# Mutation notes: a minibinder for an IPExxxVDY family protein

Target, an IPExxxVDY family protein from Cytophagales: MHTSITQMQYNAAEKTFEVSLRVFTDDFEEALTKENNNQRVRLSDKDANGPLVERYLRKHFGLTNPSRQRKPFRYIGKEQEVDATWIYIEIPYAESVQGSTLQQSLLMEVFDDQINLVNVAYLAEKKTVLFRKNSPQQVLNW

Starting binder, the first incumbent: QLYPPREAFYLEGFEPFDYEELKKMSDEEIIERVREIVEKFGTKEIVEEFKKGDAEAVVALLAMHGFISREMFPILEEVLKKQ

Structures and outcomes here are all computed, not measured: they are plausible predictions from a structural model, and none has been verified.

## 1. F9->Y, E56->F, M64->K, E77->Y

The first mutant changes four binder residues. In the incumbent, F9 on helix 1 has no lasting target contact. On helix 5, E56 packs against target M1 and I115, and M64 against target I5. E77 on helix 6 also rests on target M1.

The quadruple mutation, compared with the incumbent, is predicted to reduce affinity for the target greatly. The incumbent stays. The model no longer places the binder with confidence, so there are no new contacts to read. One likely contributor is M64->K, which brings a charge to a spot where a nonpolar side chain meets target I5.

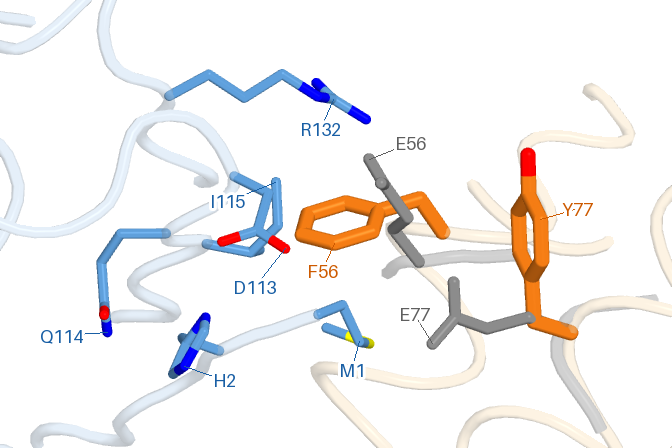
E56->F and E77->Y near target M1, I115 and R132, with old side chains gray, new ones orange and target residues blue; the mutant is laid onto the earlier pose. In every panel, a dashed line is a polar contact in that particular model; some don't hold up in repeat predictions, and the text doesn't count them.

## 2. L2->I, R6->I, A60->V

On helix 1, L2 only grazes target I76, while R6 forms salt bridges with target E79 and E81 and packs on E81 and W86. A60, on helix 5, packs on target L117.

Together these mutations seem to diminish the predicted affinity, and the incumbent stays. I2 now packs on target Y88, and I6 keeps only W86. V60 reaches target M1, T3, I115 and L117, and A57 gains L130. Elsewhere, D54 loses its salt bridge with target R132 and E77 loses M1. The lost charge pairs may outweigh the added nonpolar contact.

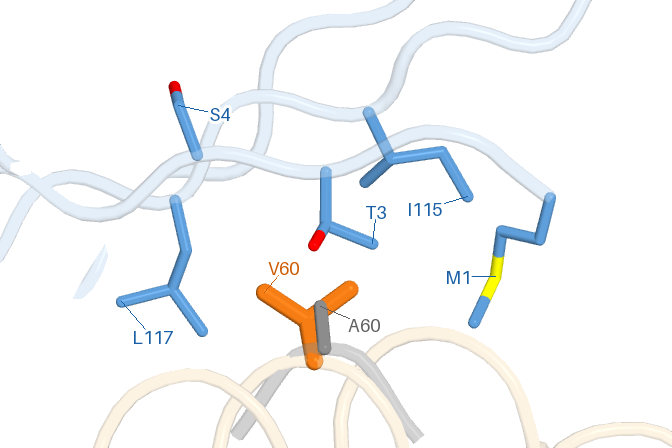
A60->V beside target M1, T3, I115 and L117.

## 3. Y3->L, T43->Y, E45->D

Y3 on helix 1 packs on target E18 and E90 and hydrogen-bonds to E90. T43, in a loop, packs on target K126 and T128 and hydrogen-bonds to T128. E45 on helix 4 packs on K127 and T128, and its side chain hydrogen-bonds to the backbone of T128.

Introducing this trio is expected to leave binding to the target about intact; the incumbent stays. L3 just touches target Y88, Y43 has no steady partner, and D45 only grazes T128. E56 also loses I115. So many lost contacts would suggest a cost, and the contacts don't explain why none appears.

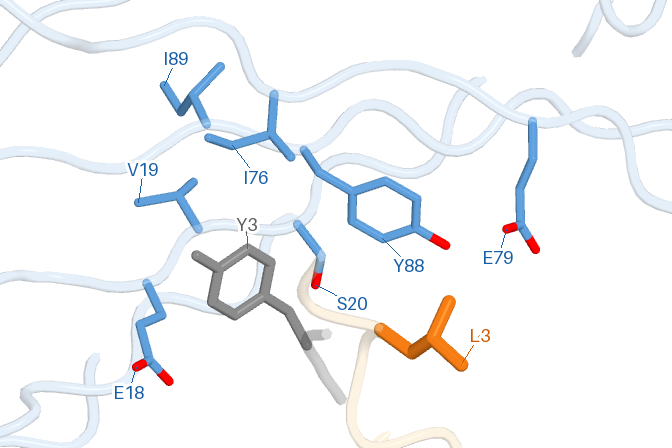
Y3->L near target E18, I76, Y88 and I89.

## 4. P5->G

A single mutation on helix 1. P5 makes no steady contact with the target in the incumbent.

Against the incumbent, the P5->G variant roughly ties on predicted affinity, and the incumbent stays. G5 lightly touches target S20. Farther away, M64 picks up target F24 while F73 gives up T3. The near-tie is probably unsurprising, since P5 has little contact to lose.

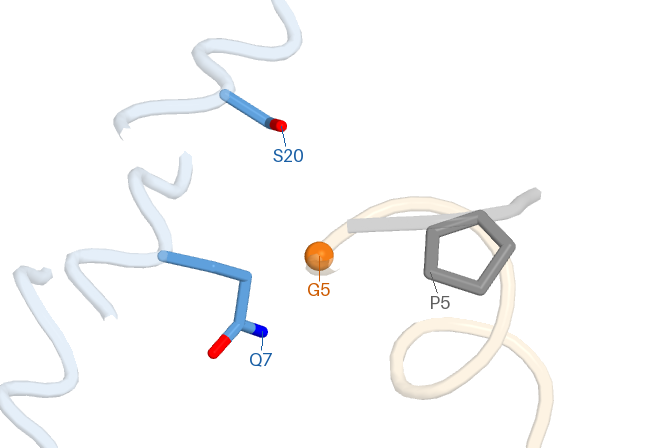
P5->G near target Q7 and S20, with the old binder laid onto the new pose.

## 5. P4->E, R6->K, A60->I

P4 on helix 1 has no steady target contact. R6 holds its salt bridges with target E79 and E81 and packs on E81 and W86; A60 packs on target L117.

For binding to the target, this combination is predicted to be detrimental, and the incumbent stays. E4 still finds no steady partner. K6 keeps its positive charge, the salt bridge with target E79 and the packing on W86, but loses E81. I60 spreads over target M1, T3, I115 and L117. D54 again loses its salt bridge with target R132, a plausible part of the cost.

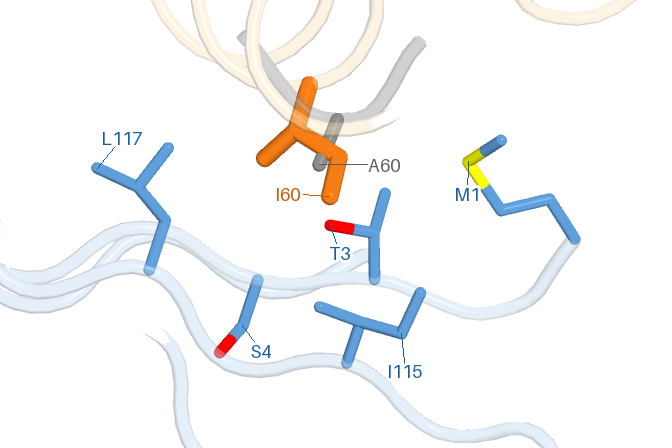
A60->I beside target M1, T3, I115 and L117.

## 6. M64->K, F73->Q, E77->G

M64 packs on target I5. On helix 6, F73 packs on target M1, T3 and F24, and E77 packs on M1.

All told, this mutant is predicted to bind the target far more weakly, so the incumbent stays. No reliable placement of the complex emerges, and the new contacts can't be read. The likely trouble is that K64 and Q73 put polar groups where nonpolar side chains had met target I5, M1 and F24, though the three mutations are not separated.

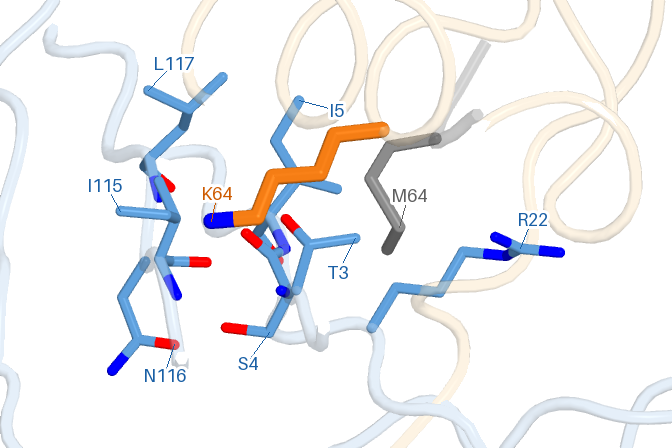
M64->K near target T3, I5, R22 and L117, with the mutant laid onto the earlier pose.

## 7. Y3->F, T43->S, E77->F

Y3 packs on target E18 and E90 and hydrogen-bonds to E90. T43 packs on K126 and T128 with a hydrogen bond to T128, and E77 packs on M1.

Compared with the incumbent, the triple mutation is predicted to reduce affinity for the target, and the incumbent stays. F3 gains wide packing on target E18, I76, Y88, I89 and E90, and P4 adds E18. S43 keeps only its packing on T128, F77 has no steady contact, and E45 loses both K127 and T128. Weaker contact near K127 and T128 may contribute, but similar losses accompany a near-tie in mutant 3.

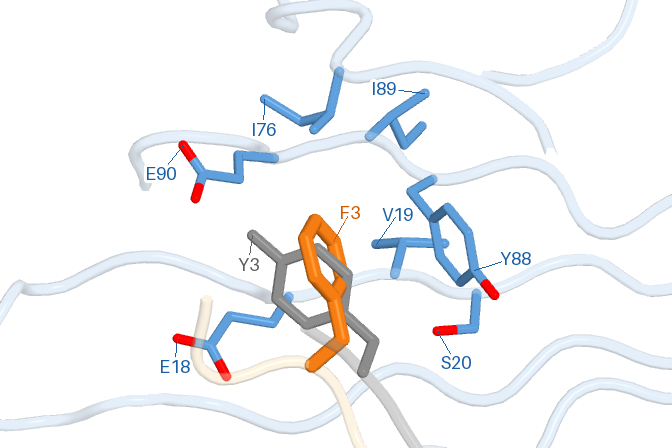
Y3->F near target E18, I76, Y88, I89 and E90.

## 8. R6->F

This mutant tests position 6 alone. R6 forms salt bridges with target E79 and E81 and packs on E81 and W86.

R6->F seems to leave the predicted affinity about intact, and the incumbent stays. F6 gives up both charge pairs and packs on target I5, Q7 and W86 instead; M64 also gains F24. Aromatic and nonpolar packing plausibly makes up for the lost salt bridges.

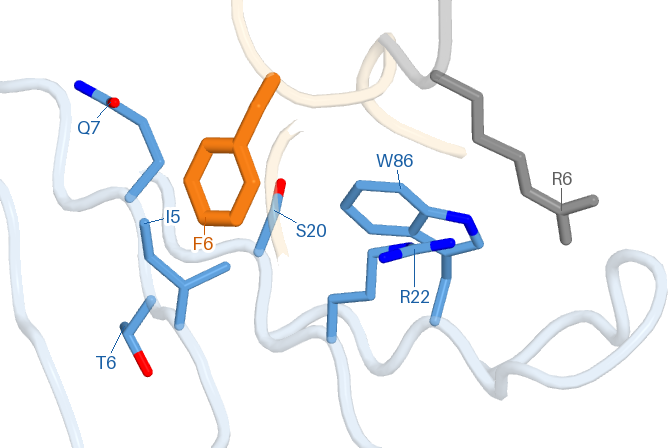
R6->F near target I5, Q7 and W86, with the old binder laid onto the new pose.

## 9. Y3->F, F9->Y, A60->V, L61->K

Y3 packs on target E18 and E90 and hydrogen-bonds to E90, while F9 has no steady contact. On helix 5, A60 packs on target L117 and L61 only grazes it.

Introducing these four mutations is expected to lower binding to the target greatly, so the incumbent stays. The binder's placement is again too uncertain to give contacts. L61->K may hurt by setting a charge beside nonpolar L117, but F9->Y and the others change at the same time.

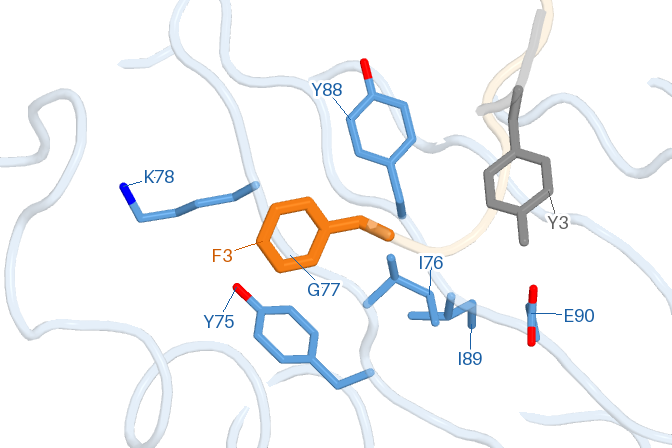
Y3->F near target I76, Y88, I89 and E90, with the mutant laid onto the earlier pose.

## 10. L61->W

Another single mutation. L61 on helix 5 lightly touches target L117.

Against the incumbent, the L61->W variant wins on predicted affinity and becomes the new incumbent. W61 still makes only light contact with target L117, and T43 loses its packing on T128. The credit belongs to this mutation, but the contacts don't show where the gain comes from.

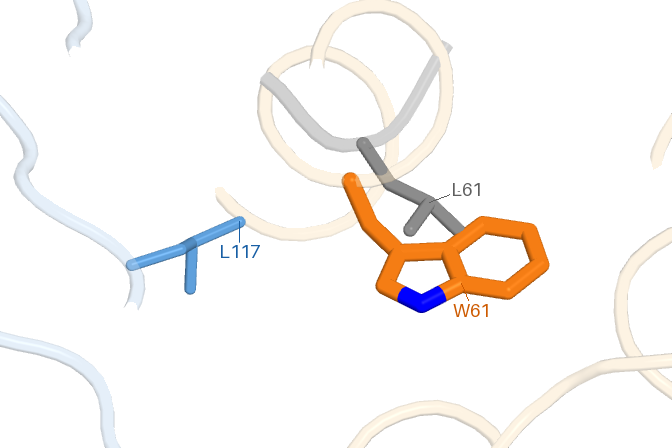
L61->W beside target L117.

## 11. L2->S, R6->Y, E45->R, E77->Y

In the new incumbent, L2 packs on target Y88, and R6 bridges E79 and E81 while packing on E81 and W86. E45 packs on K127 and T128 and hydrogen-bonds to the backbone of T128. E77 packs on M1.

For binding to the target, this set is predicted to be roughly neutral, and the incumbent stays. S2 grazes target E18, Y6 and Y77 have no steady partners, and R45 keeps only its packing on T128. F9 exchanges Q7 and S20 for R22. R45 brings positive charge near positive K127, yet no net cost appears; the contacts leave that unexplained.

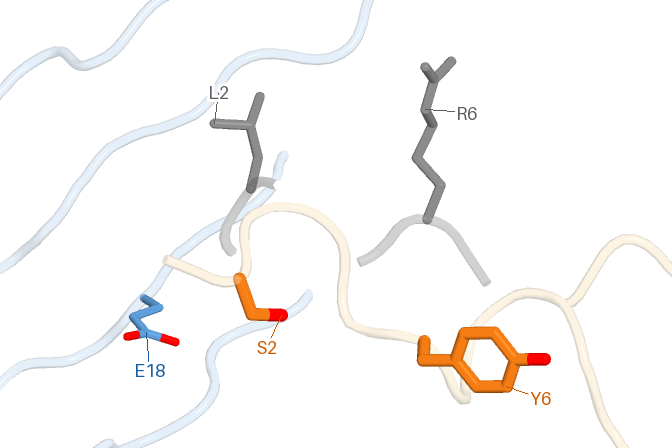
R6->Y and L2->S near target E18, with the old binder laid onto the new pose.

## 12. Y3->R, V59->Y, M64->T

Y3 now packs on target I76, V59 on helix 5 packs on M1, and M64 packs on I5, L117 and N119.

All told, the triple mutant is predicted to bind the target far more weakly, and the incumbent stays. R3 gains a salt bridge with target E79, plus a hydrogen bond and packing on Y88. Y59 still packs on M1, and T43 regains T128. T64 keeps only I5, while F73 loses T3. Threonine's smaller, more polar side chain is a likely weakness at 64, though the mutations come together.

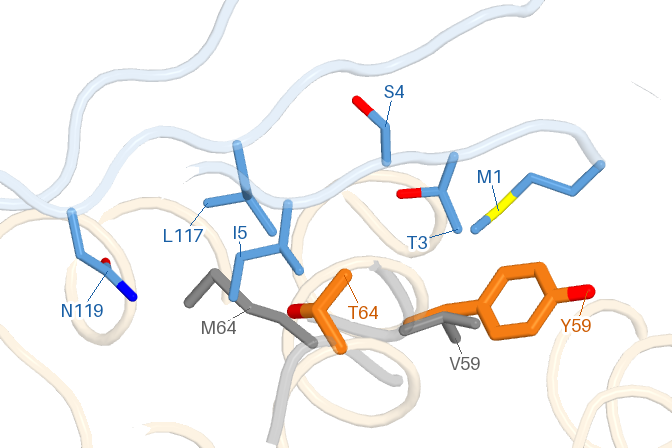
M64->T and V59->Y near target M1, I5, L117 and N119.

## 13. L2->I, Y3->M, F73->M

L2 packs on target Y88, Y3 on I76, and F73 on M1, T3 and F24.

Compared with the incumbent, this trio is predicted to enhance affinity for the target, and it becomes the new incumbent. I2 stays on target Y88, M3 merely brushes Y88, and M73 keeps M1 and F24 but not T3. T43 regains T128 and W61 now packs on L117. A60 shifts from L117 to T3, while M64 loses L117 and N119. Positions 2 and 73 stay nonpolar, which probably preserves their packing; the gain itself can't be assigned to one mutation.

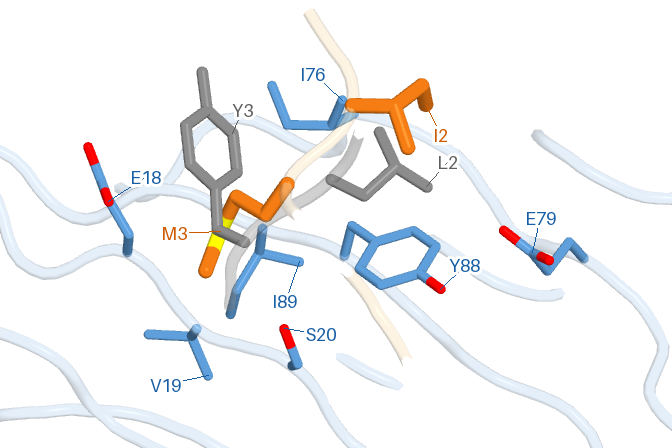
Y3->M and L2->I near target E18, I76, E79 and Y88.

## 14. P5->Q, D54->Y, A63->L, R70->E

P5 now packs on target W86. D54, in a loop, forms a salt bridge with target R132. A63 on helix 5 grazes R22, and R70 on helix 6 packs on F24 and forms salt bridges with D26 and D27.

The four mutations together seem to diminish the predicted affinity greatly, and the incumbent stays. No trustworthy pose remains to compare. Charge offers a likely reason: R70->E sets a negative residue against target D26 and D27, and D54->Y removes the negative partner of R132.

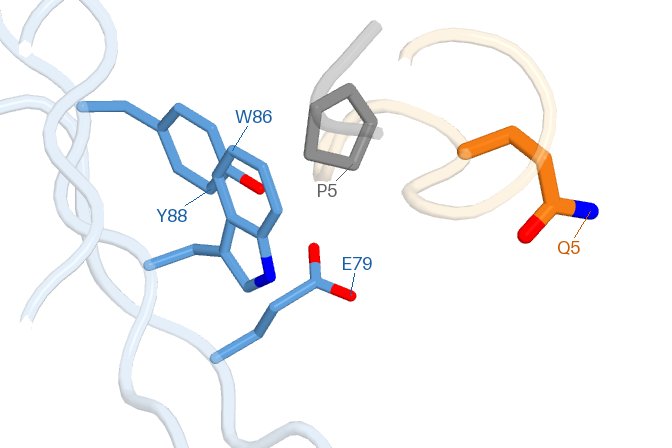
P5->Q near target E79, W86 and Y88, with the mutant laid onto the earlier pose.

## 15. P5->V, I46->H, M64->V, E77->M

P5 packs on target W86, I46 on helix 4 packs on T128, and E77 lightly touches M1. M64 packs on T3, S4, I5 and F24, and its backbone hydrogen-bonds to target R22.

Introducing this set is expected to lower binding to the target greatly, and the incumbent stays. V5 moves to Q7 and S20, H46 only grazes T128, and M77 packs on M1. V64 touches T3, I5 and L117, without S4, F24 or the R22 bond. I2 gains I76 and A8 gains Q7, but T43 loses K126 and T128. Valine's smaller side chain may fill the site at 64 less well.

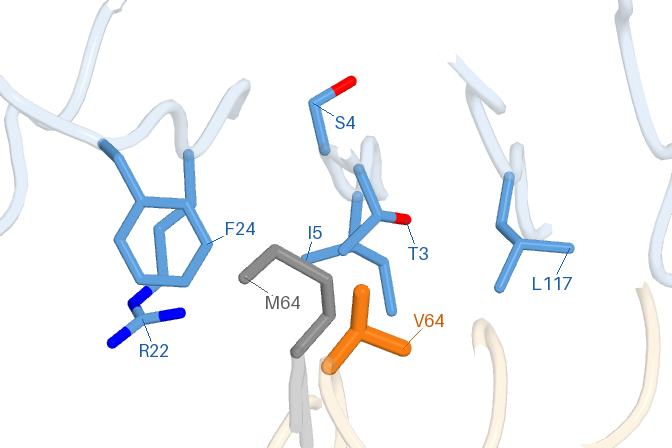
M64->V near target T3, I5, R22, F24 and L117.

## 16. M3->F, T43->P, F50->I, M73->E

M3 brushes target Y88. T43 packs on K126, K127 and T128 and hydrogen-bonds to T128. F50 on helix 4 has no steady contact, and M73 packs on M1 and F24.

Against the incumbent, this quadruple variant loses heavily on predicted affinity, and the incumbent stays. F3 packs on target E18, I76, Y88, I89 and E90; E56 gains I115, and M64 gains L117 and V118. P43 only grazes T128, I50 remains without a partner, and E45 loses K127 and T128. E73 hydrogen-bonds to T3 but gives up M1 and F24, so replacing a nonpolar side chain with a charged one is a likely part of the loss.

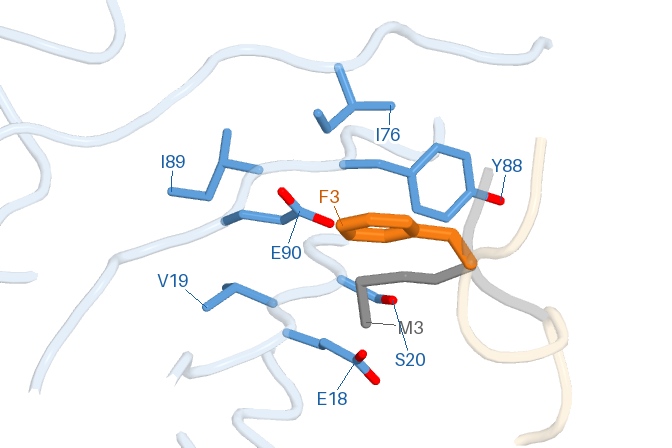
M3->F near target E18, I76, Y88, I89 and E90.

## 17. P4->K, P5->G, A8->N, L11->F

P4 and L11 have no steady target contact. P5 packs on target W86, and A8 on helix 1 lightly touches Q7.

For binding to the target, this combination is predicted to be beneficial, and it becomes the new incumbent. K4 and F11 still lack steady partners. G5 grazes target Q7 and S20, N8 grazes Q7 and Q9, and I2 adds I76 to its packing. These modest changes don't fully explain the gain, and no single mutation can claim it.

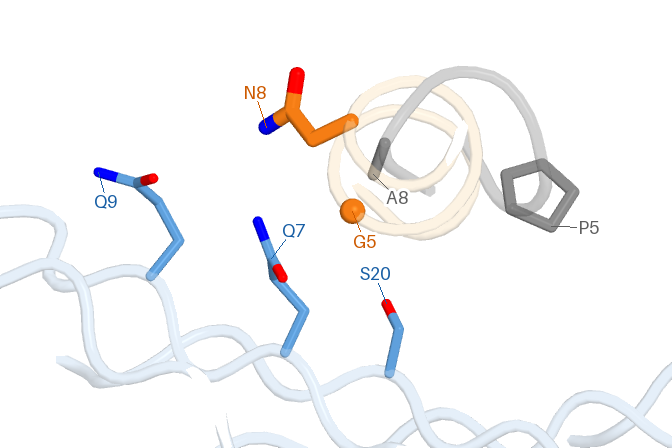
P5->G and A8->N near target Q7, Q9 and S20, with the old binder laid onto the new pose.

## The final incumbent

Mutant 17 is the overall best, predicted to bind far better than the starting design. It carries L2->I, Y3->M, P4->K, P5->G, A8->N, L11->F, L61->W and F73->M.

Final binder: QIMKGRENFYFEGFEPFDYEELKKMSDEEIIERVREIVEKFGTKEIVEEFKKGDAEAVVAWLAMHGFISREMMPILEEVLKKQ

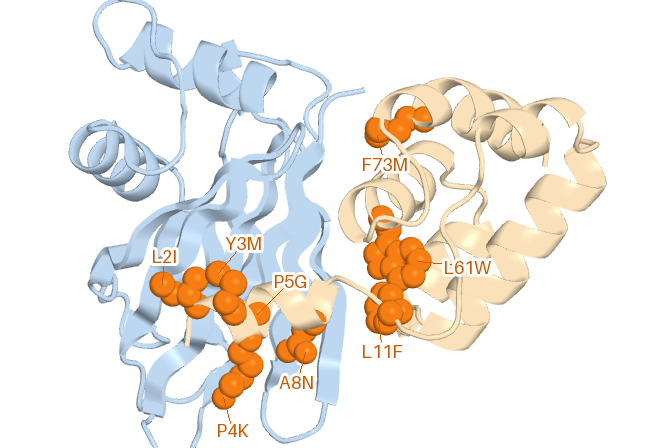
The whole final complex, with the target pale blue, the binder pale orange, and side chains that differ from the start shown as orange spheres.

## What this target wants from a binder

The predictions favor a nonpolar center with charged partners around it. Binder position 64 is best left as methionine, against target T3, S4, I5 and F24: lysine, threonine and valine all appear only in heavily losing mutants. Position 73 wants a nonpolar side chain against M1 and F24. Phenylalanine and methionine both serve, while glutamine and glutamate appear in heavy losses. At 61, beside L117, tryptophan has the clearest support because it wins alone; lysine there is suspect.

Charge should complement the target. D54 faces R132, and R70 faces D26 and D27; the one mutant that alters both fails badly, though with other mutations present. R6 pairs with E79, but phenylalanine alone nearly ties, so a salt bridge is not essential there.

Near K126, K127 and T128, T43 and E45 supply polar contacts, yet some replacements cost little in combination. On helix 1, position 2 suits a nonpolar residue against I76 and Y88, although serine is tolerated in one mixed mutant. Position 3 accepts leucine or methionine; phenylalanine adds contacts but appears only in losing mutants. Glycine at 5 is tolerated.

The predictions also advise caution with larger residues at 60 and with tyrosine at 9, since both recur in losing combinations. Neither has been tested alone, and more contacts do not reliably mean stronger predicted binding.